Minibinder variants against V-type ATP synthase subunit G

Target, V-type ATP synthase subunit G: MTNATLEQMQEIERAADEVLAGYQHQIRELQNQAASDLKQLGRAYDEEKQQLFIELKEQSEKEIASLTQDLEKTKQENEEKVQAALSNKKEALLQMIVDRVVEKYGN

Starting minibinder, 83 residues: SLAELIRRLEAVLRSPDAGTLAGRLEIIQLLAEILQQGLRQAIQLRRARRRARGDSREQRRILRRYNVLARIFQSLAELQRAS

Structure prediction before any mutation:
């Protein structure tokens, strides 16, 4: 093809334009696929985040319940210690009275 | 320039990411840019040939450059059919 005619050049250019339109179509398709893939990934990430929040909430509730139980036990133990101290003080006071009575009349 | 676009295409093709969706998109975008640039230059050369009426040496020089672009267009068309 030593001397391309105007008609041959125009035909080459028209064919090239059709190829260009084809690549532009492929670009649009791949961009749509990428957008769809990102949307799916975002939904999966949101679901995973929601499940993590549920698990953290459940673990926090278990820890609070355990702490509440420990506080109740400590409260009961402290109350028992206070009552025991009061009983010992009452017994000591009564023994002092008894000792004073014995001292006075025994003799 | 076309040479620069072709070098960029070669680099992306050698990249380990060429098979990913992002890499495939970049490759096709570069192919479209090469074709668009080449088409713009081909039209300019066709018009320059018409203006060079009576200058055989200039017409032959223009035709050689045009034919290089035509080969590029054909290669891109073949690549599109294979994809």
């Amino acid at each position: 093809m030593t001397n391309a005619t105007l008609e041959q050049m125009q035909e080459i250019e028209r064919a090239a334009d059709e190829v260009l339109a084809g690549y532009q179509h492929q670009i649009r398709e791949l961009q749509n696929q990428a957008a769809s893939d990102l949307k799916q990934l975002g939904r999966a990430y949101d679901e995973e985040k929601q499940q993590l929040f549920i698990e953290l909430k459940e673990q926090s509730e278990k820890e609070i319940a355990s702490l509440t139980q420990d506080l109740e036990k400590t409260k009961q133990e402290n109350e028992e210690k206070v009552q025991a101290a009061l009983s010992n003080k009452k017994e000591a006071l009564l023994q002092m009275i008894v000792d004073r009575v014995v001292e006075k009349y025994g003799n | 320039s076309l040479a620069e676009l072709i070098r960029r295409l070669e680099a992306v093709l050698r990249s380990p990411d060429a098979g990913t969706l992002a890499g495939r998109l970049e490759i096709i975008q570069l192919l479209a840019e090469i074709l668009q640039q080449g088409l713009r230059q081909a039209i300019q050369l066709r018009r320059a040939r018409r203006r060079a009426r009576g200058d055989s040496r200039e017409q032959r020089r223009i035709l050689r450059r045009y034919n290089v672009l035509a080969r590029i267009f054909q290669s891109l068309a073949e690549l599109q059919r294979a994809s």

The site is a helical stretch of the target, running roughly from Thr2 to Asp37. It presents a stripe of hydrophobic side chains, including Leu6, Met9, Ile12, Val19, Tyr23, Ile27 and Leu30, interrupted by the charged Glu13. The binder lays its second and third helices along this stripe. All structures and outcomes here come from prediction rather than measurement, and real binding may differ. Each mutant is made from, and compared with, the best design so far, called the baseline.

The first mutant is Gln80→Ile, in binder helix 3. Gln80 lies against target Val19, Gly22 and Tyr23, hydrogen-bonding to the Val19 backbone and, through its own backbone, to Tyr23. The mutant underperforms in silico. It cannot be placed reliably on the target, perhaps because isoleucine has no side-chain amide to bond with Val19.

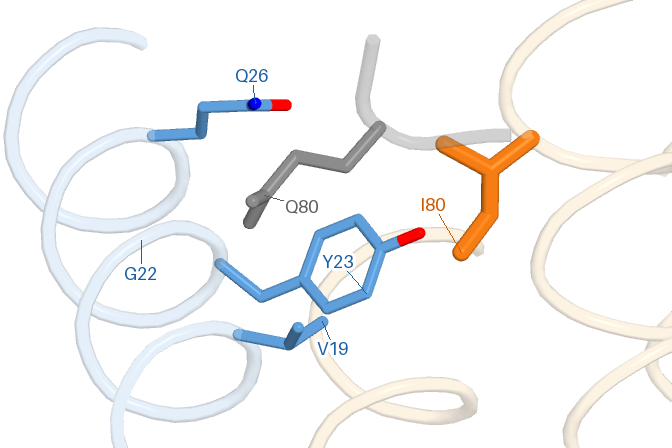
Gln80→Ile overlaid on the baseline pose, with the old side chain gray, the new one orange, and target Val19, Gly22, Tyr23 and Gln26 blue. Each close-up shows one of several predicted models, with close polar atoms joined by dashes; only those that persist from model to model count as bonds in the text.

Phe73→Tyr adds a hydroxyl to a helix 3 ring that rests on target Ile12 and Ala16. This is predicted to impair binding. The modelled complex is too uncertain to show new contacts, but burying a polar group against a nonpolar patch is a plausible cost.

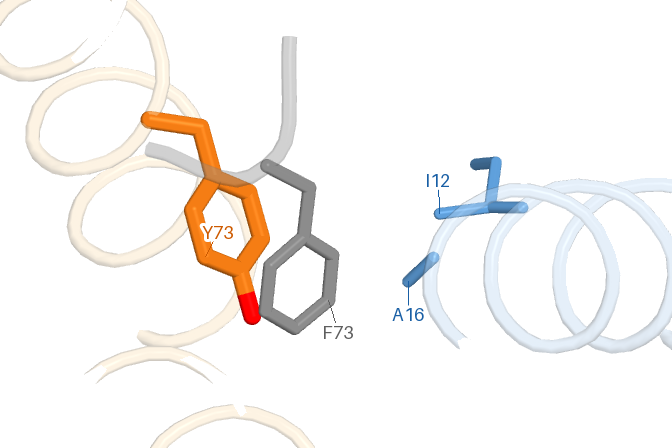
Phe73→Tyr overlaid on the baseline pose, beside target Ile12 and Ala16.

In helix 2, Arg46→Val replaces a residue that runs along target Leu6 and Met9 and forms a salt bridge with Glu13. The result is a predicted loss, with no dependable binding geometry. Valine cannot pair with the charge and is probably too short to cover the same surface.

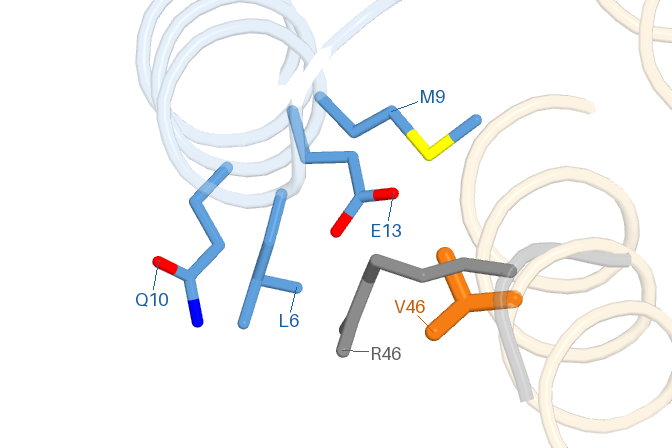
Arg46→Val overlaid on the baseline pose, near target Leu6, Met9, Gln10 and Glu13.

One turn along the helix, Arg49→Phe changes a residue that touches target Met9 and hydrogen-bonds to the backbone of Ala4. The mutant outperforms the baseline in silico by a wide margin and takes its place. Phe49 sits against target Thr2, Thr5, Leu6 and Met9. Nearby, binder Arg46 now reaches target Gln10, Arg50 meets Leu6, and Arg53 hydrogen-bonds to Asn3. An aromatic ring likely suits this uncharged patch better than arginine does, and may help seat the neighboring side chains.

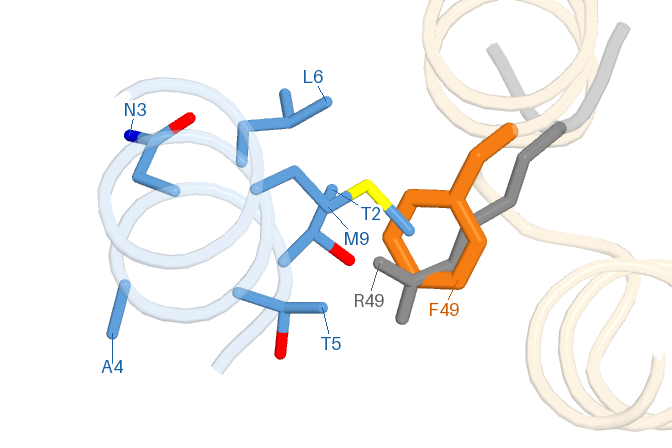
Arg49→Phe among target Thr2, Asn3, Ala4, Thr5, Leu6 and Met9.

With Phe49 in place, Gln80→Val alters the glutamine that bonds to target Val19 and Tyr23. A large predicted loss follows, and the binder's position becomes uncertain. Valine and isoleucine both lack the amide and both branch close to the backbone, so either lost hydrogen bonding or awkward shape could account for the two results.

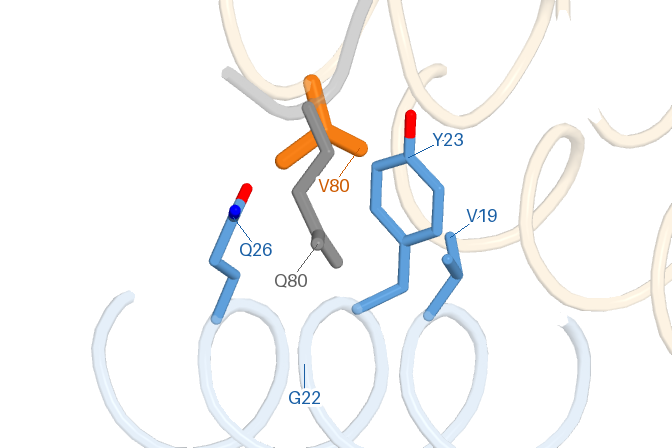
Gln80→Val overlaid on the baseline pose, by target Val19, Gly22, Tyr23 and Gln26.

Arg50→Ala shortens a helix 2 side chain in contact with target Leu6. Predicted binding is essentially unchanged, and Arg50 stays. Alanine still touches Leu6, which suggests that the charged tip contributes little.

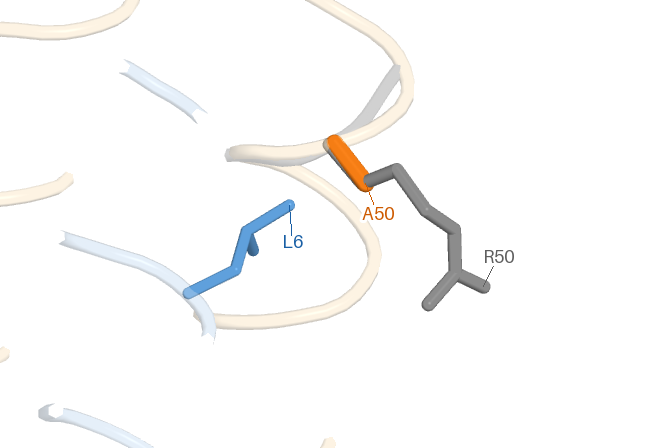
Arg50→Ala next to target Leu6.

Earlier in helix 2, Ile28→Ala trims a residue lying against target Tyr23, Gln26 and Ile27. The substitution is predicted to improve binding and joins Phe49 in the baseline. Ala28 touches only Ile27, so added contact does not explain the gain. Alanine favors helices, and its small size may let the two chains fit together more easily.

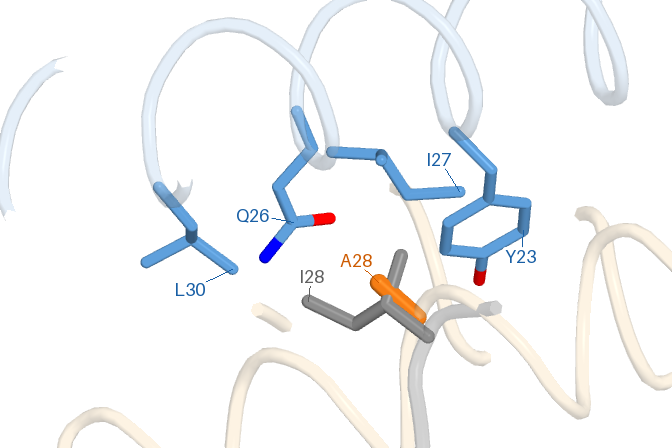
Ile28→Ala facing target Tyr23, Gln26, Ile27 and Leu30.

Leu21→Met sits near the beginning of helix 2, where leucine meets target Leu30, Gln33 and Ala34. The mutant is level with the baseline in silico and is not kept. Methionine has the same partners, while binder Phe73 loses touch with target Ile12. Either hydrophobic side chain seems adequate here.

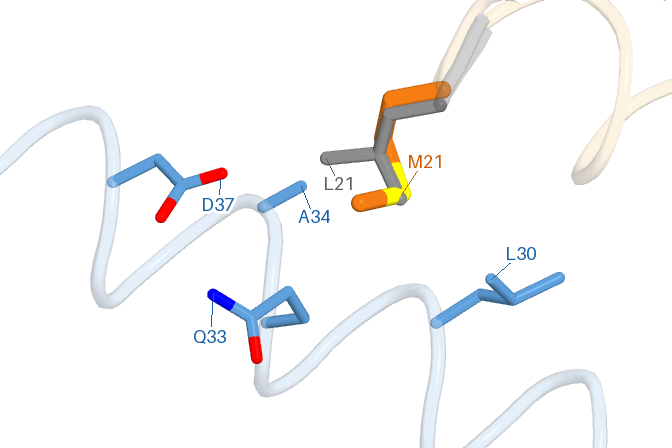
Leu21→Met with target Leu30, Gln33, Ala34 and Asp37.

Arg46→Val comes up again, now alongside Phe49 and Ala28. Here the arginine contacts target Leu6, Met9 and Gln10 and retains its salt bridge to Glu13. The predicted loss is large, and again no trustworthy complex emerges. The improvements elsewhere apparently cannot stand in for this arginine's reach and charge.

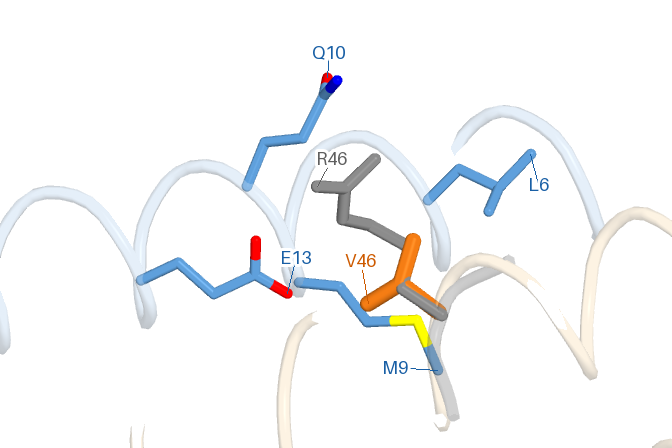
Arg46→Val overlaid on the current baseline pose, with target Leu6, Met9, Gln10 and Glu13.

Gln59→Tyr replaces a helix 3 residue that hydrogen-bonds to target Thr2. This mutant underperforms in silico. Tyrosine only grazes Thr2, and binder Arg53, in the adjoining loop, loses both its contact with Thr2 and its hydrogen bond to target Asn3. The bulky ring may disturb the polar network around the target's N-terminus.

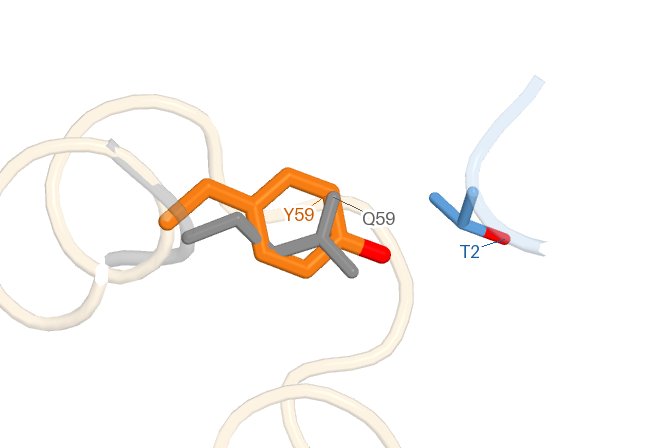
Gln59→Tyr beside target Thr2.

Ala42→Glu lengthens a helix 2 residue that makes only glancing contact with target Glu13. It is predicted to impair binding severely, leaving the docking unresolved. A carboxylate here could repel Glu13 and crowd its salt bridge with binder Arg46.

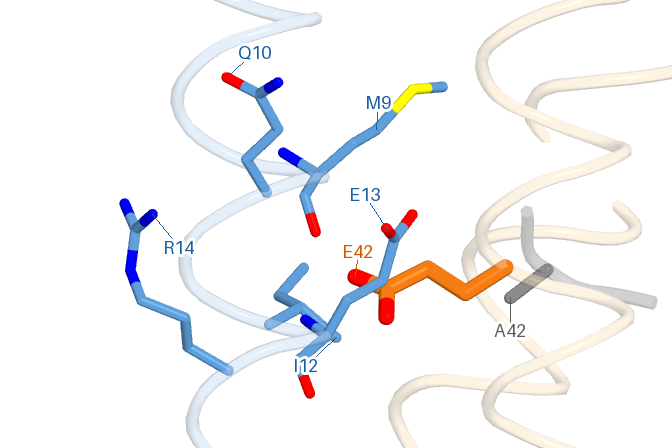
Ala42→Glu overlaid on the baseline pose, opposite target Met9, Gln10, Ile12, Glu13 and Arg14.

Ala42→His puts a mostly neutral ring in the same spot, at the edge of target Glu13. This too gives a large predicted loss and no reliable placement. Charge repulsion alone cannot explain both mutants. More likely there is little room, and alanine is useful because it is small.

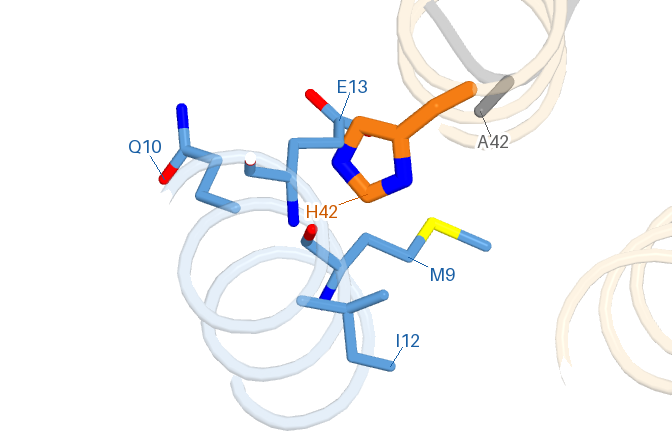
Ala42→His overlaid on the baseline pose, opposite target Met9, Gln10, Ile12 and Glu13.

In the middle of helix 2, Leu35→Ile reshapes a side chain nestled against target Val19, Leu20 and Tyr23. The prediction hardly moves, so leucine remains. Isoleucine keeps those contacts and adds target Ala16, but binder Gln36 parts from target Leu20 and binder Phe73 from Ile12. These changes may offset one another.

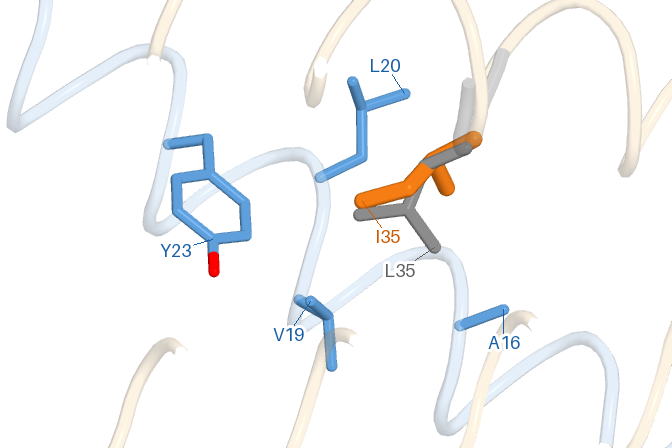
Leu35→Ile against target Ala16, Val19, Leu20 and Tyr23.

Next door, Gln36→Glu puts a charge on a residue that leans on target Leu20. The effect is neutral in silico, and the baseline stands. Glutamate holds the Leu20 contact and adds a hydrogen bond to target Gln24, which may be worth little if water can satisfy the same groups.

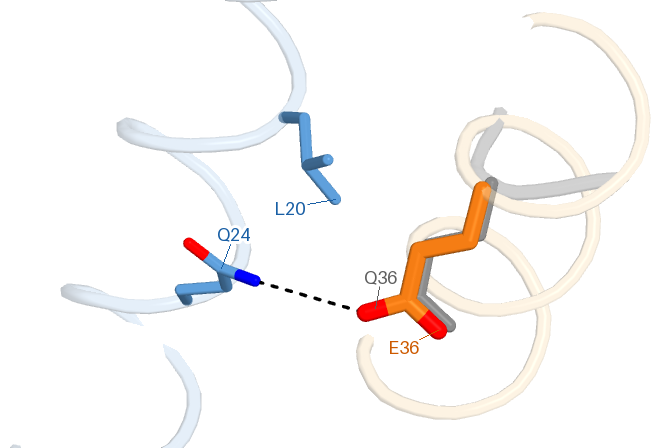
Gln36→Glu near target Leu20 and Gln24.

Ala28→Pro revisits the alanine that touches target Ile27. The outcome is a predicted loss. Proline still meets Ile27, but binder Leu21 loses target Leu30 and Gln33, and binder Arg24 also loses Leu30. Lacking a backbone NH, proline probably distorts helix 2. Together with the isoleucine comparison, this suggests the position needs a residue that is both small and comfortable in a helix.

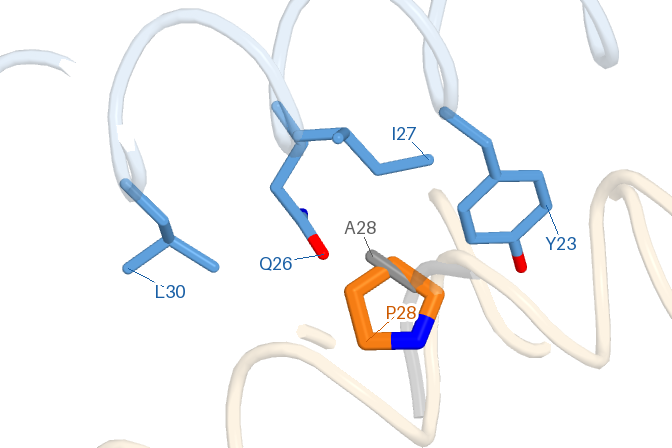
Ala28→Pro facing target Tyr23, Gln26, Ile27 and Leu30.

Leu31→Ala removes bulk from a helix 2 position that abuts target Tyr23. It brings a predicted gain and is carried forward. Ala31 still touches Tyr23, and binder Ala77 in helix 3 now contacts target Val19. The smaller residue may give the tyrosine room and let helix 3 settle closer.

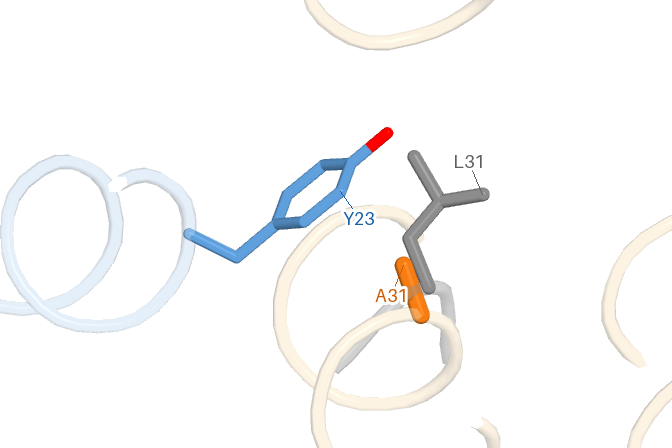
Leu31→Ala beside target Tyr23.

The best design overall is Ile28→Ala/Leu31→Ala/Arg49→Phe, which far outperforms the start in silico and has a confidently modelled interface: SLAELIRRLEAVLRSPDAGTLAGRLEIAQLAAEILQQGLRQAIQLRRAFRRARGDSREQRRILRRYNVLARIFQSLAELQRAS

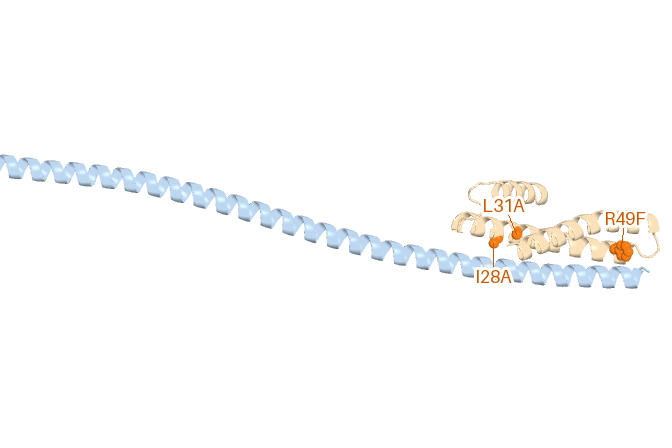
The whole final complex, with the target pale blue, the binder pale orange, and binder Ala28, Ala31 and Phe49 as orange spheres.

The predictions favor a binder that follows the target's hydrophobic stripe and meets its polar groups along the way. The largest gain comes from an aromatic residue at binder position 49, against target Leu6 and Met9. Target Glu13 is best served by a long, positive side chain at 46, with the untested binder Tyr66 adding a hydrogen bond. Phenylalanine is preferred to tyrosine at 73, and hydrogen-bonding glutamines are favored at 59 and 80. Binder positions 21 and 35 supply hydrophobic contact and tolerate the conservative swaps tried, while 36 and 50 also show some latitude.

Small side chains matter as well: the predictions favor alanine at binder positions 28 and 31, by target Ile27 and Tyr23, and at 42, by Glu13. They argue against enlarging position 42, putting proline at 28, or trading the polar interactions at 46, 59 and 80 for branched or aromatic side chains like those tried.